The starting design is a 121-residue nanobody directed at a nonstructural protein from an unclassified Microviridae virus, possibly a single domain of that protein. At the outset, the prediction finds no dependable way to seat it on the target. All structures and binding outcomes here are computed, and none is measured.

Target: MKIFTVHDSKAEAYLPPFYMKTKGEALRAFETTVKDTNSQFNKYPHDYTLVELGNFDENSAAIVTHQAPLILANASEYIH

Starting nanobody: QVQLVESGGGLVQAGGSLRLSCAASGFTLRDYVTHWYRQAPGKEREWVAAILRYLGNTHYADSVKGRFTISRDNAKNTVYLQMNSLKPEDTAVYYCNVEDFSDLEEDKEYWGQGTQVTVSS

The predicted pose of the binder on its target:
């Protein structure tokens, strides 16, 4: 499993992390939320950046993080 | 097929500048996230900068922020890394990486062969 989160640049903090099998799945879920007109990602899209933190090994429960968050998308990429 | 070719590396004195290029063939860079990584001898590969899809939002590692600029020329299908105020610590092989998220079942990524940057004191 891969571990993802969203950085909120106004709060200077990361939202609770979530798990997906692939980057593509995480990007699709992020896009869906960004296109939801009720979401904060839709309202303030420049503030939210999707990142990958690392991996969760389902067999050992080990969590191994990347040296730095891997930047995948900013919410503004989905809104004109 | 898909190919990334880095160029522009070389030997430069501390305080100098270089511009690296990552030219792509087989796909359109505008549609993908492009990263620069570097690896110094005996060290792990280190993330340097990213340019996002379409609008081209940019992100940098703290060690290079203010000195390096990533950019994309869509007409030339090329991503650049402008490196200013170079330090001996910037000496590494620099790699271009492209993330392809189009397949929900598996991640795809592409790497170039790398270009050597050597900064002498």
């Amino acid at each position: 499993m891969k571990i993802f989160t969203v950085h909120d640049s106004k709060a200077e903090a990361y939202l609770p992390p979530f798990y997906m099998k692939t980057k593509g799945e995480a990007l699709r879920a992020f896009e869906t939320t960004v296109k939801d007109t009720n979401s904060q990602f839709n309202k303030y899209p420049h503030d939210y950046t999707l990142v990958e933190l690392g991996n969760f090994d389902e067999n050992s429960a080990a969590i191994v993080t990347h040296q730095a968050p891997l930047i995948l998308a900013n919410a503004s990429e989905y809104i004109h | 097929q898909v190919q990334l070719v880095e160029s522009g590396g070389g030997l430069v004195q501390a305080g100098g500048s270089l511009r690296l290029s990552c030219a792509a063939s087989g796909f359109t860079l505008r549609d993908y996230v492009t990263h620069w990584y570097r690896q110094a001898p005996g060290k792990e590969r280190e993330w340097v900068a990213a340019i996002l899809r379409y609008l081209g939002n940019t992100h940098y590692a703290d060690s290079v922020k203010g000195r390096f600029t990533i950019s994309r020329d869509n007409a030339k299908n090329t991503v650049y890394l402008q490196m200013n105020s170079l330090k001996p610590e910037d000496t590494a092989v620099y790699y271009c990486n492209v993330e392809d998220f189009s397949d929900l079942e598996e991640d795809k990524e592409y790497w170039g062969q790398g270009t050597q940057v050597t900064v002498s004191s």

Numbering runs sequentially along each chain, with no antibody scheme. Each mutant is made from, and compared with, the best design so far, called the reference.

## Mutant 1: F101L

The binder's F101 lies in CDR3 and has no contacts we can assign, since the starting pose is uncertain. On this prediction, F101L would make binding much stronger. A defined complex appears, with L101 against the target's K23, L27 and L72. Leucine probably fits this largely nonpolar patch better than a rigid ring does. This mutant becomes the reference.

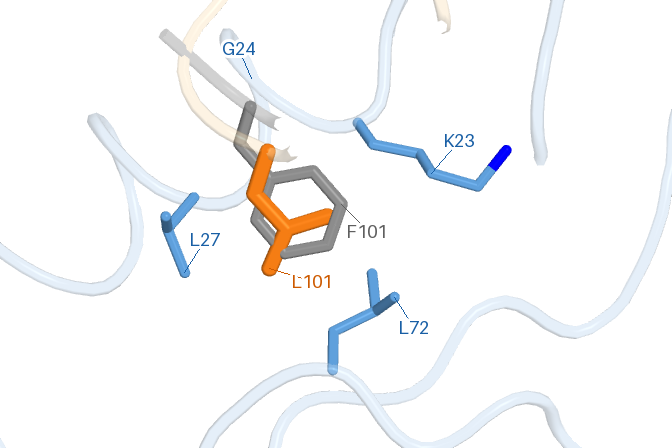
F101L beside target K23, G24, L27 and L72, with the old side chain gray, the new one orange and target residues blue. These views use one predicted model apiece and draw its polar contacts as dashes; the text goes by what most predictions agree on, which may be fewer bonds.

## Mutant 2: N57G and S102P

The binder's N57, in CDR2, hydrogen-bonds to target N74 and S76, while S102, in CDR3, has no lasting contact. Bearing N57G and S102P, the binder is predicted to bind far less strongly. Its pose becomes uncertain. Glycine removes a polar side chain and proline restricts the backbone, so either could be responsible. Neither is kept.

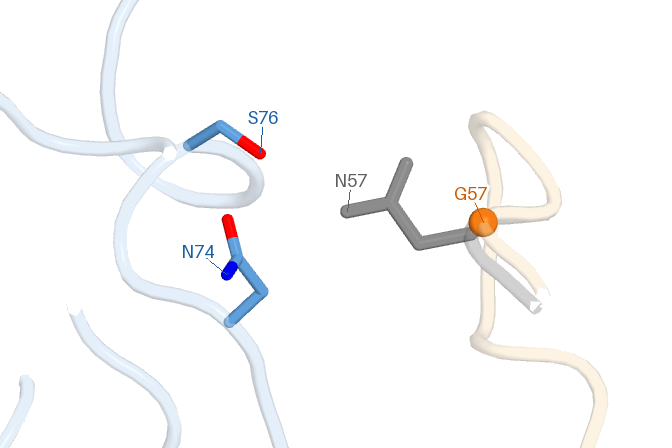
N57G laid onto the reference pose, near target N74 and S76.

## Mutant 3: E99L

In CDR3, E99 rests against target K23 and forms a salt bridge with it. Given E99L, the model would expect greatly improved binding. L99 still touches K23 and also reaches target L70. Lysine has a long hydrocarbon stem, and covering it along with L70 seems to be worth more than the charge pair. The gain comes even though binder N57 loses its bond to S76 and binder D107 now lies near the like-charged target E52. The new reference carries L99 and L101.

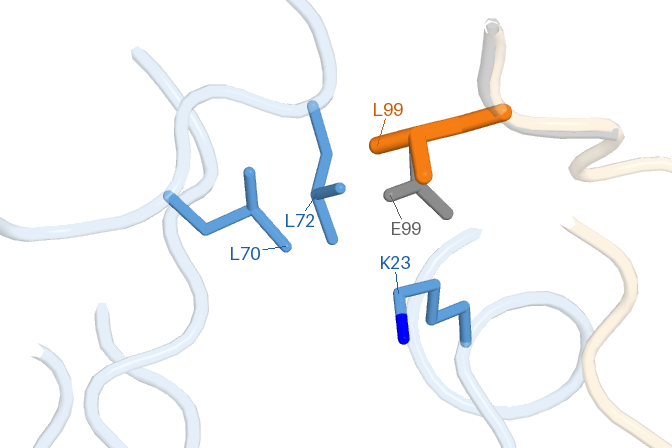
E99L with target K23, L70 and L72.

## Mutant 4: L101I

The binder's L101 sits against target K23, L27 and L72. With L101I, predicted binding is essentially unchanged. Isoleucine keeps those partners, and the backbones of binder residues 101 and 103 gain hydrogen bonds to the backbone of target G24, without a net benefit. An aliphatic side chain of the same size apparently serves equally well. The reference keeps leucine.

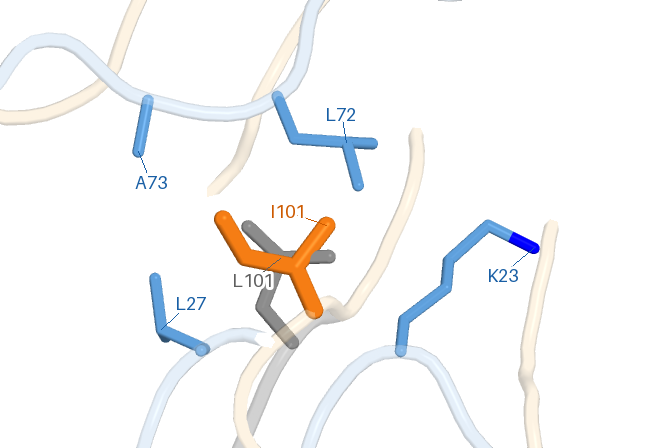
L101I with target K23, L27, L72 and A73.

## Mutant 5: L55N

In CDR2, L55 leans on target S76. Predicted affinity after L55N stands about level with that of the reference. N55 hydrogen-bonds to S76, and binder N57 bonds to N74 and S76. Such bonds may merely replace those the polar groups would make with water. The edit is not carried forward.

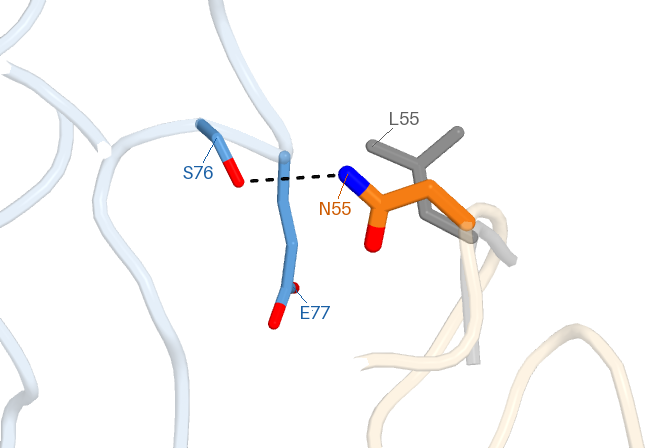
L55N near target S76 and E77.

## Mutant 6: Y54L

The neighboring Y54 only grazes target E77. On this prediction, Y54L would weaken binding. L54 makes no persistent contact. Elsewhere, binder V33 loses target L72, while binder L52 gains E77 and N57 bonds to S76. These mixed shifts do not clearly explain the loss, though the tyrosine may help shape CDR2. Y54 stays.

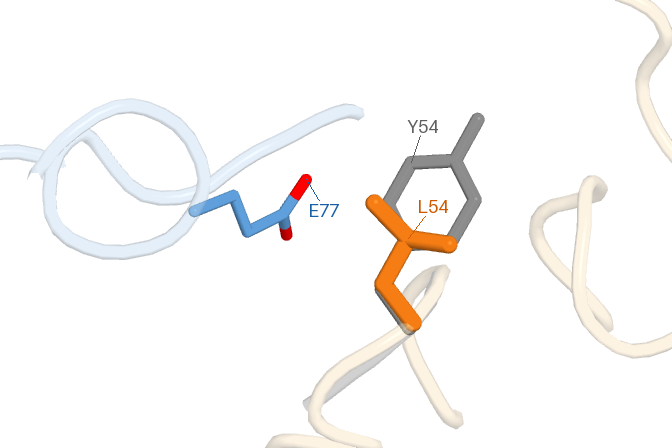
Y54L near target E77.

## Mutant 7: L52I

The binder's L52, also in CDR2, lies against target I71, A73 and N74. With L52I, the binder is expected to hold the target less strongly. I52 retains N74 and touches E77, but leaves I71 and A73. Binder W47 also loses I71, while A50 picks it up. Moving the branch closer to the backbone probably spoils a close fit, so L52 is retained.

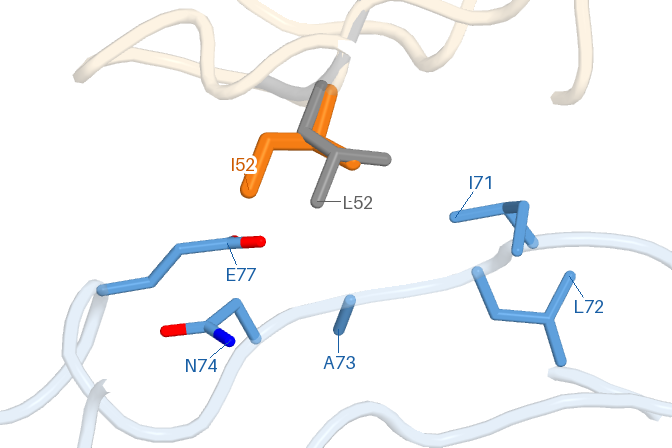
L52I with target I71, L72, A73, N74 and E77.

## Mutant 8: L101V

We return to L101 and its target partners K23, L27 and L72. Given L101V, the model would expect diminished binding. V101 reaches K23 and L27 but no longer L72, and a new contact between binder L52 and target E77 does not compensate. Isoleucine has the same early branch and is tolerated, so valine's shorter reach is the likely problem. The reference stands.

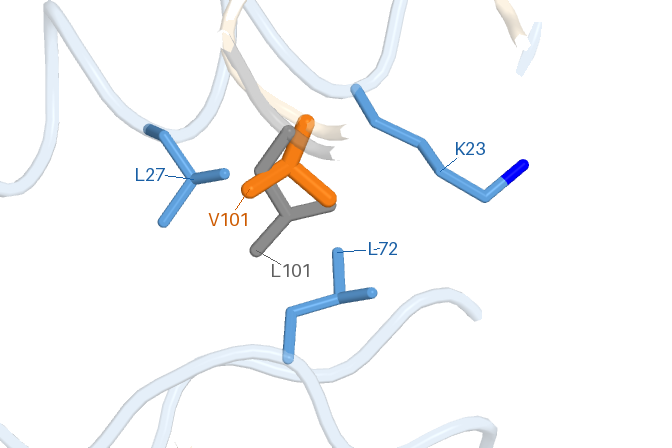
L101V with target K23, L27 and L72.

## Mutant 9: L99F

The binder's L99 covers target K23 and L70. Relative to the reference, predicted binding deteriorates with L99F. Phenylalanine touches the same residues, so the contacts alone give no explanation. A broad, flat ring may fit the space less comfortably than leucine, which stays.

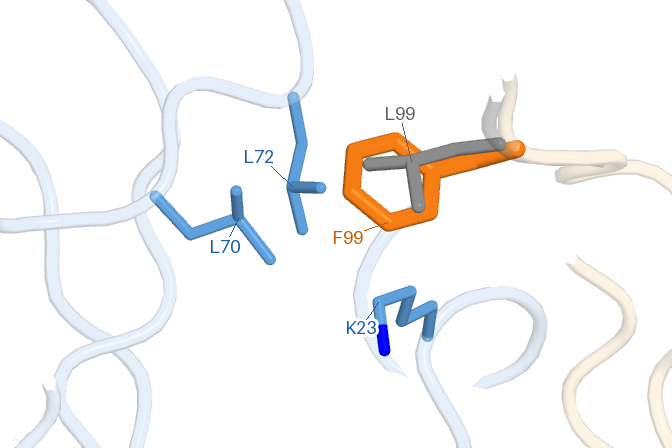
L99F with target K23, L70 and L72.

## Mutant 10: H59Y and D103S

In CDR2, H59 contacts target I71, and in CDR3, D103 just brushes target T22 and G24. Predicted affinity after H59Y and D103S stands above that of the reference. Y59 spans I71 and target T49, while S103 remains as peripheral as the aspartate. Binder V33 loses L72, and L52 loses I71. The longer aromatic side chain may cover more surface, or removing a negative charge may help, and this mutant cannot separate the two. Both edits enter the reference.

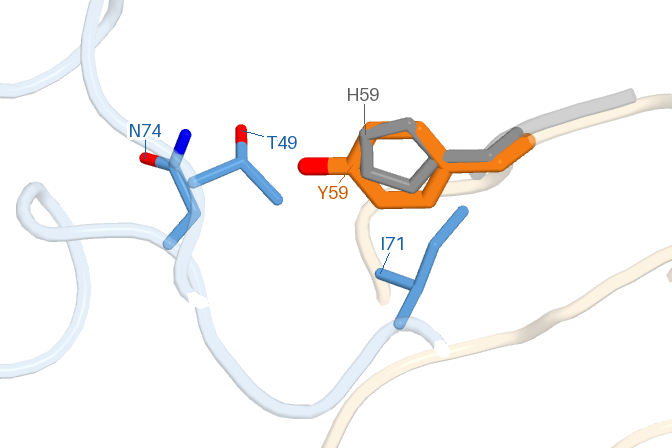
H59Y with target T49, I71 and N74.

## Mutant 11: L99Y and L104F

L99 meets target K23 and L70. Further along CDR3, L104 rests on target G24, E25 and R28, and its backbone hydrogen-bonds to T22. On this prediction, L99Y with L104F would make binding weaker. Both rings keep the existing contacts, and binder V33 regains L72, so the contacts do not account for the decline. The result for L99F makes the ring at 99 a suspect, but the effect of L104F is unresolved. Both edits are dropped.

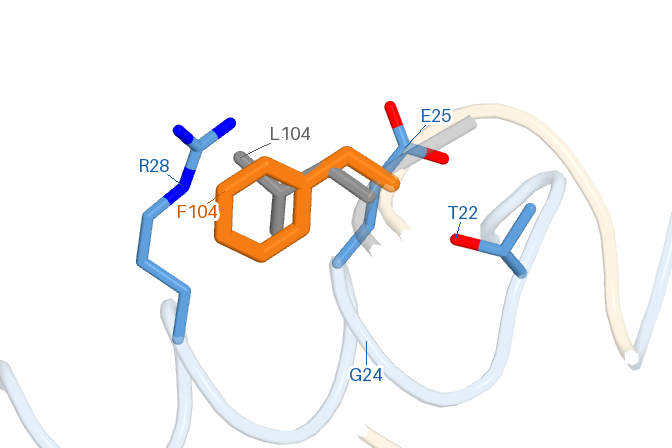
L104F with target T22, G24, E25 and R28.

## Mutant 12: Y59R and L101F

The binder's Y59 lies on target T49 and I71, and L101 on K23, L27 and L72. Bearing Y59R and L101F, the binder is modelled as binding less strongly. R59 touches I71 and hydrogen-bonds to T49, while F101 keeps leucine's partners. Binder L52 and L55 gain contact with I71 and S76, respectively. Restoring phenylalanine undoes the first mutant's edit and plausibly costs fit, although arginine may contribute too. The reference is unchanged.

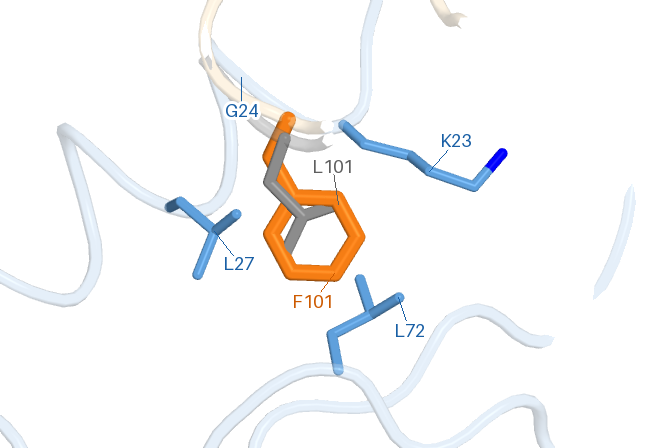
L101F with target K23, G24, L27 and L72.

## Mutant 13: R53F and S103N

In CDR2, R53 forms a salt bridge with target E77 and a hydrogen bond with Y78. S103 has only glancing contact with target T22 and G24. Given R53F and S103N, the model would expect sharply diminished binding. F53 lies against A73, E77 and Y78 but cannot make arginine's bonds, and N103 stays marginal. Binder L104 also loses E25, and D107 loses its packing against T22. The missing polar bonds are the likelier cause, though neither edit is tested alone. Both are discarded.

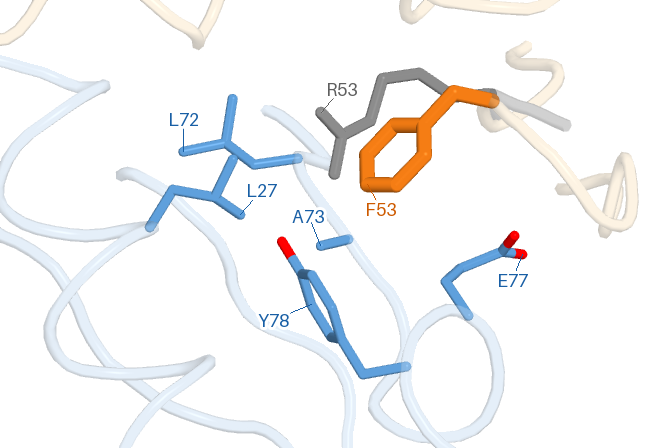
R53F with target L27, L72, A73, E77 and Y78.

## Mutant 14: N57H and D107W

In this reference, N57 only skims target N74 and S76. D107, in CDR3, nestles against target K2, T22 and K23, forming salt bridges with the lysines and a hydrogen bond to the K23 backbone, despite the nearby E52. With N57H and D107W, predicted binding deteriorates severely. No reliable pose remains. Replacing a small anion between lysines with a bulky neutral ring is a plausible cause, but histidine could share the blame. Neither edit is kept.

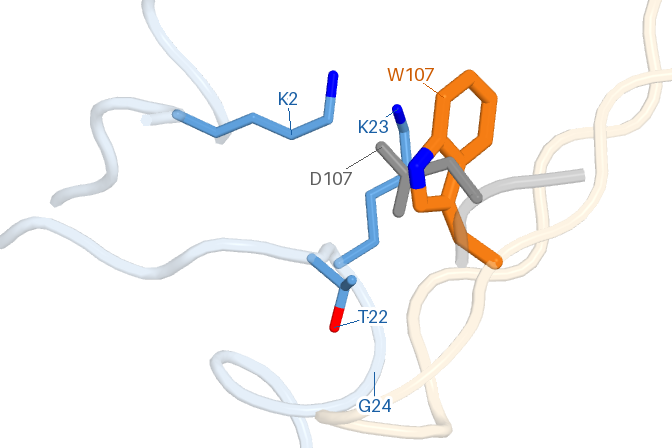
D107W laid onto the reference pose, with target K2, T22, K23 and G24.

## Mutant 15: N57T

Here the binder's N57, with its faint contacts to target N74 and S76, changes alone. Predicted affinity after N57T stands roughly level with that of the reference. T57 brushes S76, and binder Y59 gains a hydrogen bond to target T49. Asparagine itself seems dispensable when another small polar residue takes its place. The reference keeps N57.

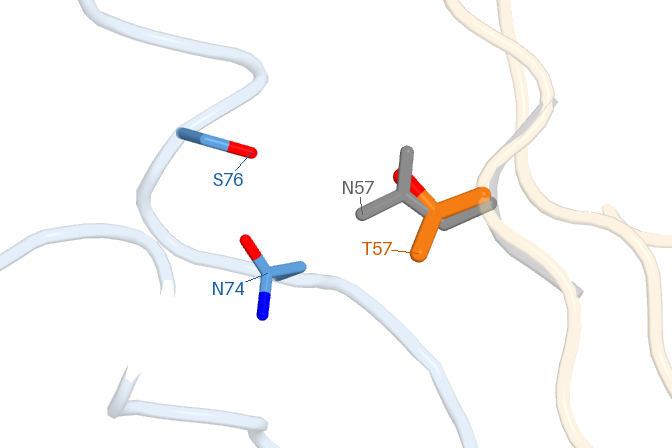
N57T near target N74 and S76.

## Mutant 16: L52F

The binder's L52 now sits against target A73, N74 and E77. On this prediction, L52F would make binding far weaker. The model can no longer place the binder with confidence. Together with L52I, this suggests a site sensitive to both shape and bulk. The edit is not adopted.

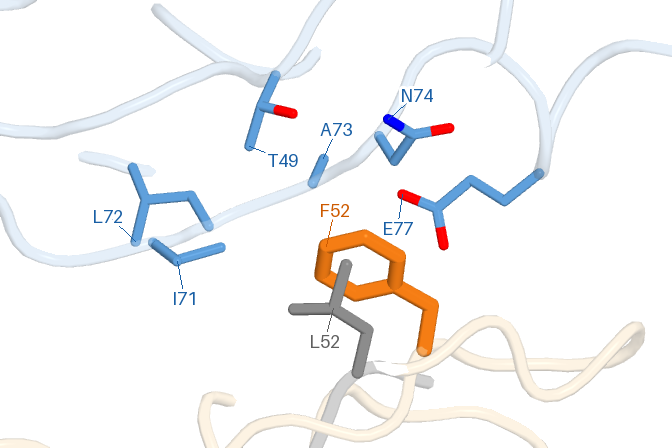
L52F with target T49, I71, L72, A73, N74 and E77.

## What the target wants

The best design overall is mutant 10, carrying H59Y, E99L, F101L and D103S. It has a confidently modelled interface and is predicted to bind far better than the start.

Final nanobody: QVQLVESGGGLVQAGGSLRLSCAASGFTLRDYVTHWYRQAPGKEREWVAAILRYLGNTYYADSVKGRFTISRDNAKNTVYLQMNSLKPEDTAVYYCNVLDLSSLEEDKEYWGQGTQVTVSS

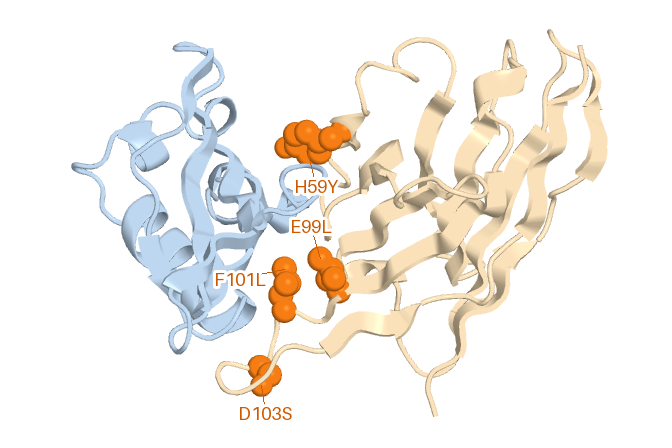
The final complex, with the target pale blue, the binder pale orange and side chains that differ from the start as orange spheres.

The predictions favor medium-sized aliphatic side chains against the target's K23, L27, L70 and L72: leucine at binder position 99, and leucine or isoleucine at 101. They also favor leucine at 52, against target A73, N74 and E77. Tyrosine at 59, covering target T49 and I71, is favored in combination with serine at 103.

Around this core, the predictions support keeping binder R53 paired with target E77 and Y78, D107 with K2 and K23, and L104 against G24, E25 and R28, although each is changed only alongside another edit. Binder H35 and the framework residues E44, E46 and W47 add contacts along the target stretch from Q67 to I71, but are untested. Positions 55 and 57 tolerate the small polar replacements tried singly, whereas Y54 is worth keeping despite its slight contact.

The substitutions to avoid, on these predictions, are aromatic rings at 52, 99 and 101, glutamate at 99, valine at 101 and isoleucine at 52. Added bulk or extra hydrogen bonds do not by themselves improve predicted binding, and the clearest gains come from nonpolar side chains of the appropriate size and shape.